# Side-chain swaps in a minibinder for XCC3997

The target is XCC3997, a bacterial YcgL domain-containing protein. Its site consists mainly of strands and loops, with a short stretch of helix, and mixes hydrophobic with charged side chains.

Target sequence: MHAYVYKSQRKQDTFVYLATRDDFSVIPADVQARLAPFAFVLDAALTPERRLAQADADTVRAALASHGFYLQLPKTVVLAGECDYD

Starting binder, a helical protein of 94 residues: SLRRRYLRKLVRKLKKRRKISLSKKDLDAVLDIFLVMLKLVNDGGGLSVKEFREYIDQVIENAKPEYAKALKKFVEKLPDSDMQEIMDLMKRLR

Predicted starting complex, target first:
């Protein structure tokens, strides 16, 4: 399985991962309206046999298998239990 | 973002230490890649510097050309001790 990683040109530190290269149609329309356009960054192999792609890659792999995309959002601020997603 | 800010401080420190020339565009490309690597690389059992360099080589081969060029320019002059500093920071930011 490969993840095709794209950067949002509209929102800093926001990335979308696609199971199929350039298939942005799997992204919910409201999300696409807020984050498009996207620019390609890199292609990554998410095989279970690779030691370097373990627990966090498993989350990405599951999302790609289930929904065809994964959305990586930046943290905002970490104060009193809140998280800033990068 | 917080993670980007910490990564930027370290990258700027290392490029100055090793006299590596990175434009703002190159710097931003390196930071974008490191943010992606934070999500994709988990060193659950203690990743060696050699293994980390091997992963970076794979990223360079599969990244958009301008990202690959920026990343290669930054890491090619870094000794293992500098690479360890990056790995340590990434471990803390996960």

All structures and outcomes here are computed predictions, untested by experiment. Each variant is compared with the parent sequence, the best design so far, and its swaps carry forward only if it becomes the new parent.

## R94Q

Scoring R94Q suggests essentially unchanged binding. Neither arginine nor glutamine at the binder's C-terminus makes a lasting target contact, so removing the charge appears to matter little here.

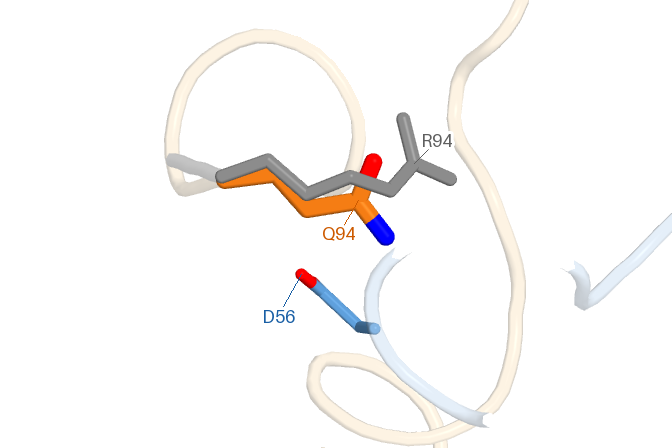
R94Q near target D56, with the old side chain gray, the new one orange and target residues blue. Here and below, any dashes link polar atoms that lie close in one sampled model; the text counts only contacts that most of the models share.

## N42H

With N42H, the predicted hold is neither tighter nor looser. This binder loop residue keeps its backbone hydrogen bond to target L52, an interaction that uses no side-chain atoms.

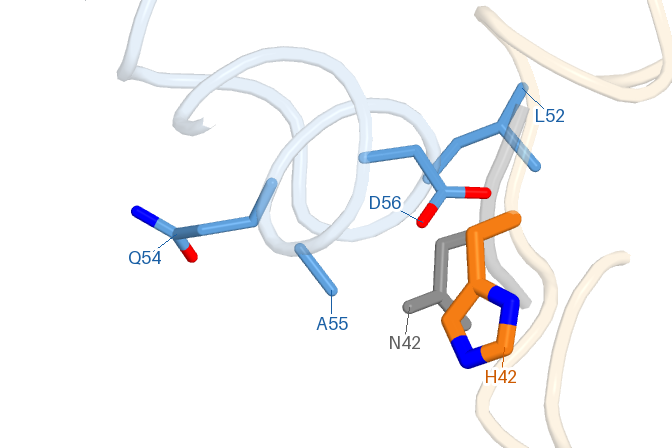
N42H with target L52, Q54, A55 and D56.

## L40F

The L40F variant's modelled grip is about the same as before. On helix 2, leucine rests against target Y17, while phenylalanine also reaches A44, L46 and A57. Binder K39 loses target V60, perhaps offsetting the added packing.

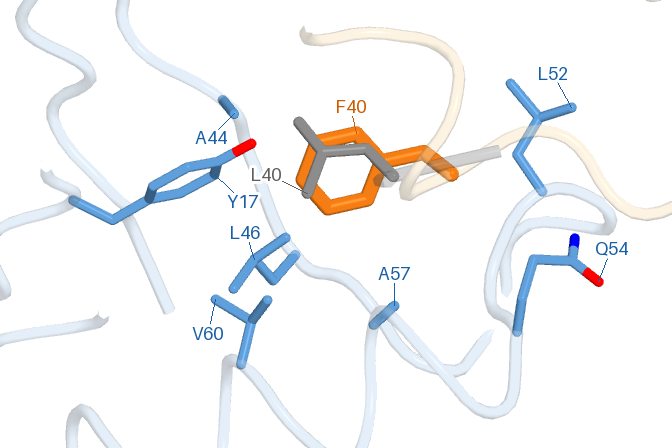
L40F among target Y17, A44, L46 and A57.

## E51R/A63L

Scoring E51R/A63L suggests poorer binding. Leucine in the binder's loop presses against target V41 and L42, which alanine only grazes, but binder V36 loses target L42, possibly through crowding. The charge reversal on helix 3 removes a faint contact with target L52 and may also contribute.

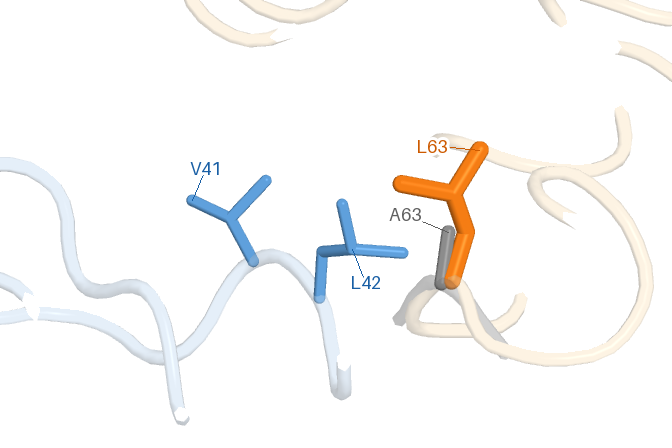
A63L beside target V41 and L42.

## D32Q/Y55V/A63V

With D32Q/Y55V/A63V, the predicted hold is far looser. The variant cannot be placed reliably, so only the old contacts offer clues. Binder D32 forms a salt bridge with target K7, which neutral glutamine cannot, and binder Y55 covers target L52, which valine may not reach. Binder A63 skims target V41 and L42. No single swap can be blamed.

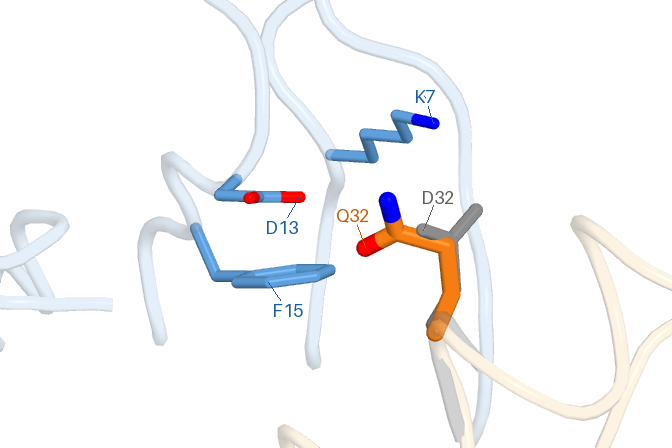
D32Q, with the variant laid onto the parent's pose, near target K7, D13 and F15.

## D32I/V36L/K39F

The D32I/V36L/K39F variant's computed grip is no tighter or looser. Helix 2 gives up its salt bridge to target K7 and hydrogen bonds to target Y70 and Q72. In exchange, binder I32 and L36 reach target V41, and binder F39 adds target Y17 and D56. New packing, with relief of the repulsion from target D13, plausibly balances the polar losses.

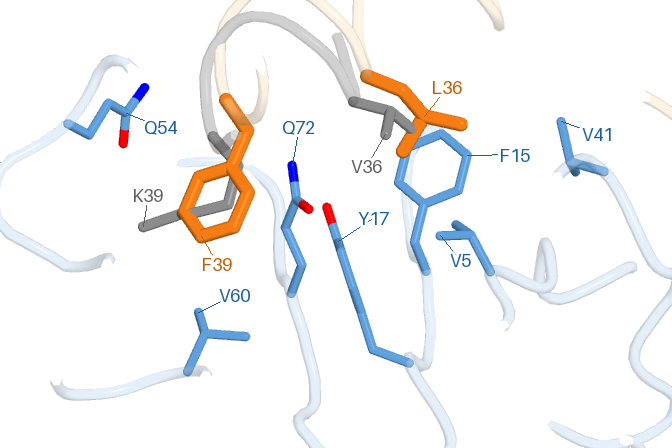
K39F and V36L with target V5, F15, Y17, V41, V60 and Q72.

## L47H/A63L

Scoring L47H/A63L suggests weaker binding. Histidine lacks the contact that binder L47 makes with target L52. Binder L63 again engages target V41 and L42 while binder V36 loses the latter. The repetition supports crowding, although A63L is not tested alone.

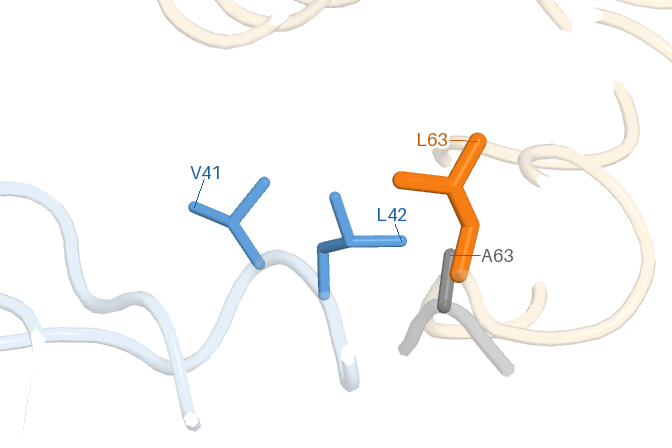
A63L next to target V41 and L42.

## V36I/N42W

With V36I/N42W, the predicted hold is tighter, and this becomes the parent sequence. Isoleucine keeps valine's contacts with target V5, F15 and L42 and adds Y17 and V41. Tryptophan loses the backbone bond to target L52 and only brushes A53 and Q54. Better filling of the hydrophobic strand surface by one extra carbon is the likelier explanation, though the swaps arrive together.

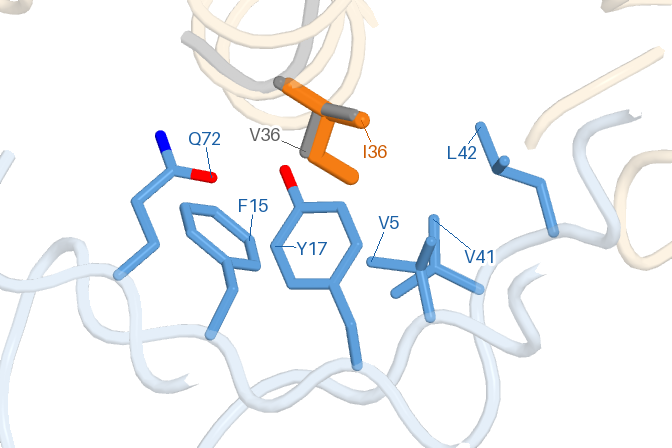
V36I among target V5, F15, Y17, V41 and L42.

## K39H/L40A/Y67F

The K39H/L40A/Y67F variant's modelled grip is looser. Binder K39 lies along target D56, V60, Y70 and Q72, hydrogen bonding to Y70, whereas histidine keeps only Q72. Alanine gives up leucine's packing with target Y17 and V60. Either ring at binder position 67 meets target V41, so the shorter side chains on helix 2 are the likelier cause.

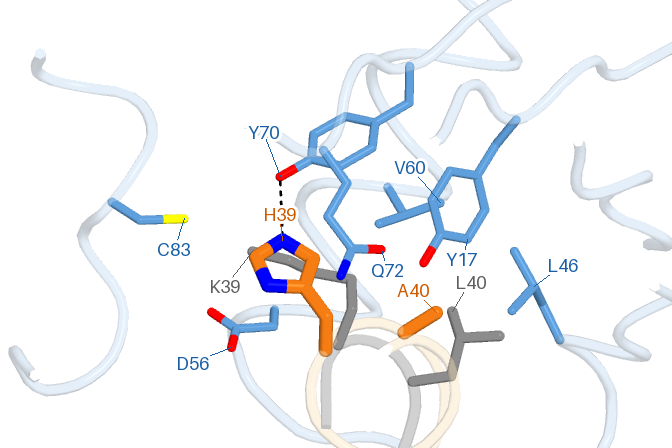
K39H and L40A with target Y17, L46, D56, V60, Y70 and Q72.

## R94Q on the V36I/N42W parent

Scoring R94Q here suggests better binding, and the swap joins the parent sequence. Arginine grazes target K75, glutamine has no lasting partner, and binder L47 loses target L52. These contacts do not explain why a previously neutral swap now helps.

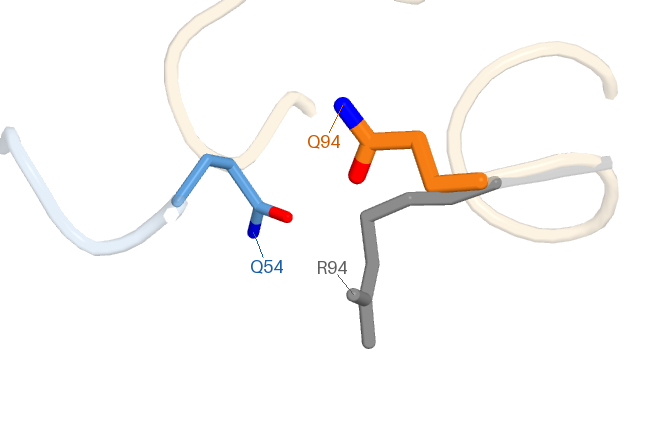
R94Q near target Q54.

## L2R/Y6I/L40W

With L2R/Y6I/L40W, the expected hold is looser. The helix 1 positions have little or no target contact before or after. Tryptophan gains a hydrogen bond to target Y17 and contact with A44, but loses V60. Its bulk may fit less well than leucine, though effects from helix 1 cannot be excluded.

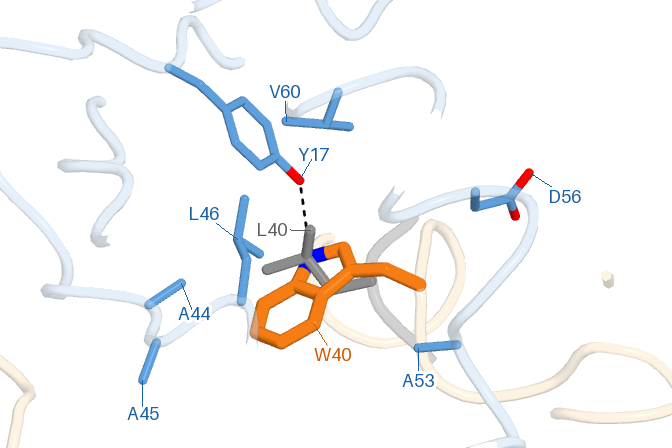
L40W among target Y17, A44, L46 and V60.

## G44Q/N62M/K64M

The G44Q/N62M/K64M variant's predicted grip is far looser. Both methionines keep their backbone bonds, to target D43 and V41 respectively, and even add packing. Glutamine loses a faint contact with target R51, and binder L40 loses target V60. These changes hardly explain so large a drop; replacing a flexible glycine may strain the binder's loop.

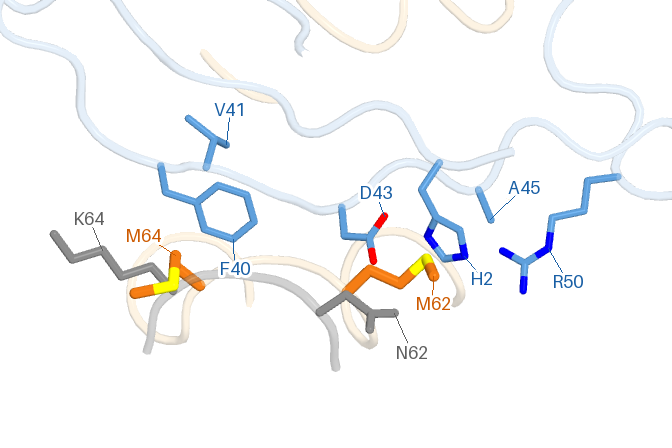
N62M and K64M along target F40, V41, D43 and A45.

## L2M/R3Q/W42N

Scoring L2M/R3Q/W42N suggests little change in binding. Glutamine replaces a like-charge approach to target K75 with neutral contact, the restored asparagine meets target Q54, and methionine finds no steady partner. Binder L40 loses target V60. Tryptophan thus seems dispensable, which supports V36I as the source of the earlier gain.

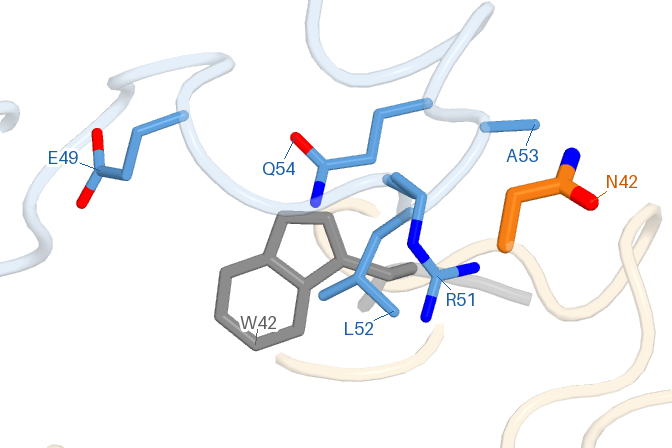
W42N near target R51, L52, A53 and Q54.

## I33A/L35Y

With I33A/L35Y, the computed hold is far looser. Alanine loses isoleucine's contact with target L42. Binder L35 sits against target D13 and F15, with a backbone hydrogen bond to Q72, whereas tyrosine merely skims target Y85 and D86. The binder shifts, suggesting that one or both original residues help seat helix 2.

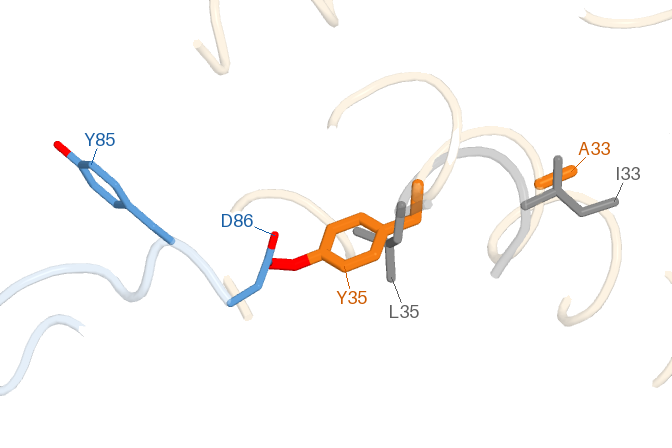
L35Y and I33A, with the old binder laid onto the new pose, and target Y85 and D86.

## D43F

The D43F variant's predicted grip is looser. The binder's aspartate lightly contacts target R51, A53 and Q54, while phenylalanine has no stable partner and the binder adopts a different pose. Losing a negative charge near target arginine may matter in this parent.

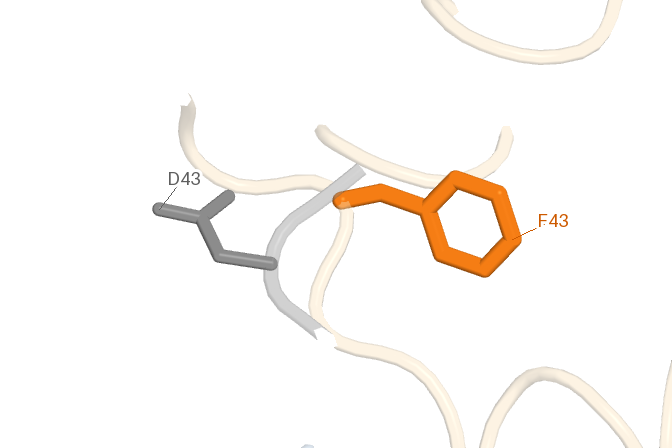
D43F, with the old binder laid onto the new pose and no target residue close enough to draw.

## K39L/G46I/E51R

Scoring K39L/G46I/E51R suggests poorer binding. Leucine adds contacts with target Y17 and Y70 but cannot keep the salt bridge that lysine makes with target D56 in this parent. Binder position 46 stays off the interface. E51R puts a positive charge where glutamate grazed target R50, so either charge change could be costly.

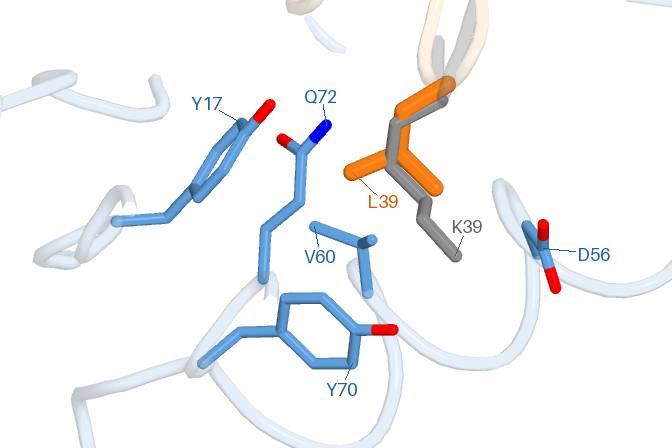
K39L among target Y17, D56, V60, Y70 and Q72.

## K39Y/S48F

With K39Y/S48F, the modelled hold is far looser. Tyrosine retains target Q72 but loses V60 and the salt bridge to D56, perhaps because a rigid ring cannot follow lysine's path. Binder position 48 makes no lasting contact either way, though phenylalanine could disturb its loop.

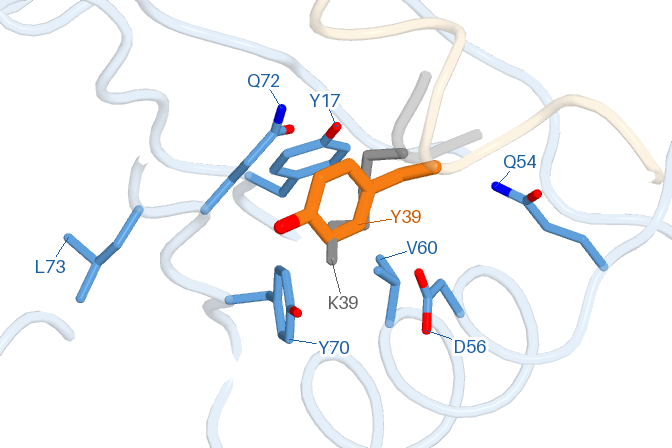
K39Y with target Y17, D56, V60, Y70 and Q72.

## W42N/D43F/Q58E

The W42N/D43F/Q58E variant's predicted grip is tighter, and all three swaps are kept. On helix 3, glutamate forms a salt bridge with target R50, where the parent's glutamine has no steady contact. Asparagine recovers the backbone bond to target L52 and meets Q54. Binder L40 gains a backbone bond to target Q54 while losing V60, and binder L47 regains target L52.

Phenylalanine still has no partner. Since D43F alone ranks worse and W42N appears in a neutral variant, the salt bridge is a plausible contributor, but no variant isolates it.

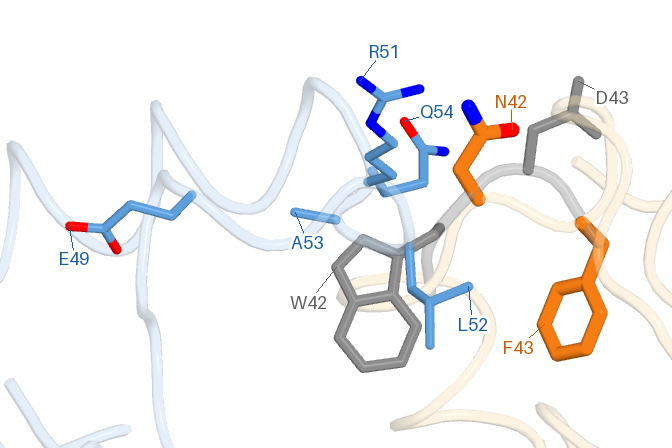
W42N and D43F near target E49, R51, L52, A53 and Q54.

## The resulting design: V36I/D43F/Q58E/R94Q

This last variant is the best overall. Its predicted binding is far better than the starting binder's, and its interface is modelled with confidence.

Final sequence: SLRRRYLRKLVRKLKKRRKISLSKKDLDAVLDIFLIMLKLVNFGGGLSVKEFREYIDEVIENAKPEYAKALKKFVEKLPDSDMQEIMDLMKRLQ

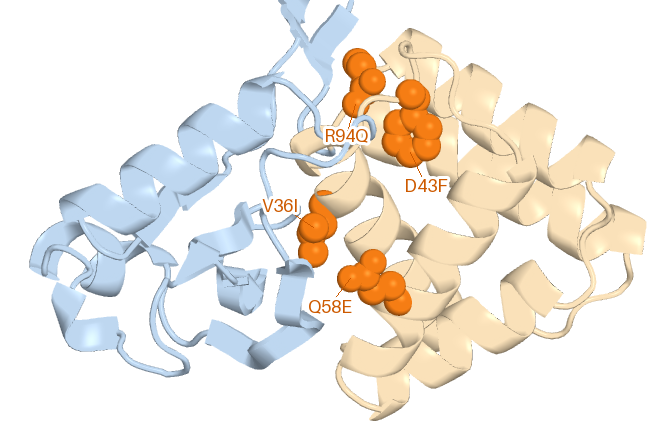
The whole final complex, with the target pale blue, the binder pale orange and side chains that differ from the start as orange spheres.

## What this target wants from a binder

The predictions favor an interface centered on helix 2, with medium-sized aliphatic side chains at binder positions 33, 35, 36 and 40. Isoleucine at 36 suits the patch of target V5, F15, V41 and L42. At binder position 40, phenylalanine is tolerated, while alanine and tryptophan appear only in poorer variants. Binder D32 and K39 pair with target K7 and D56, although the hydrophobic set D32I/V36L/K39F does about as well.

Around this core, the favored design has glutamate at binder position 58 facing target R50, and leucine at binder position 47 against target L52. Binder N42, N62 and K64 make backbone bonds to target L52, D43 and V41 respectively. Neutral glutamine at the C-terminus helps in one background, for unclear reasons.

The predictions disfavor variants that enlarge binder A63, reverse the charge of binder E51, combine I33A with L35Y or G44Q with N62M/K64M, or put histidine, leucine or tyrosine at binder position 39. Each warning comes from combined swaps, so it applies more firmly to the combination than to any one residue.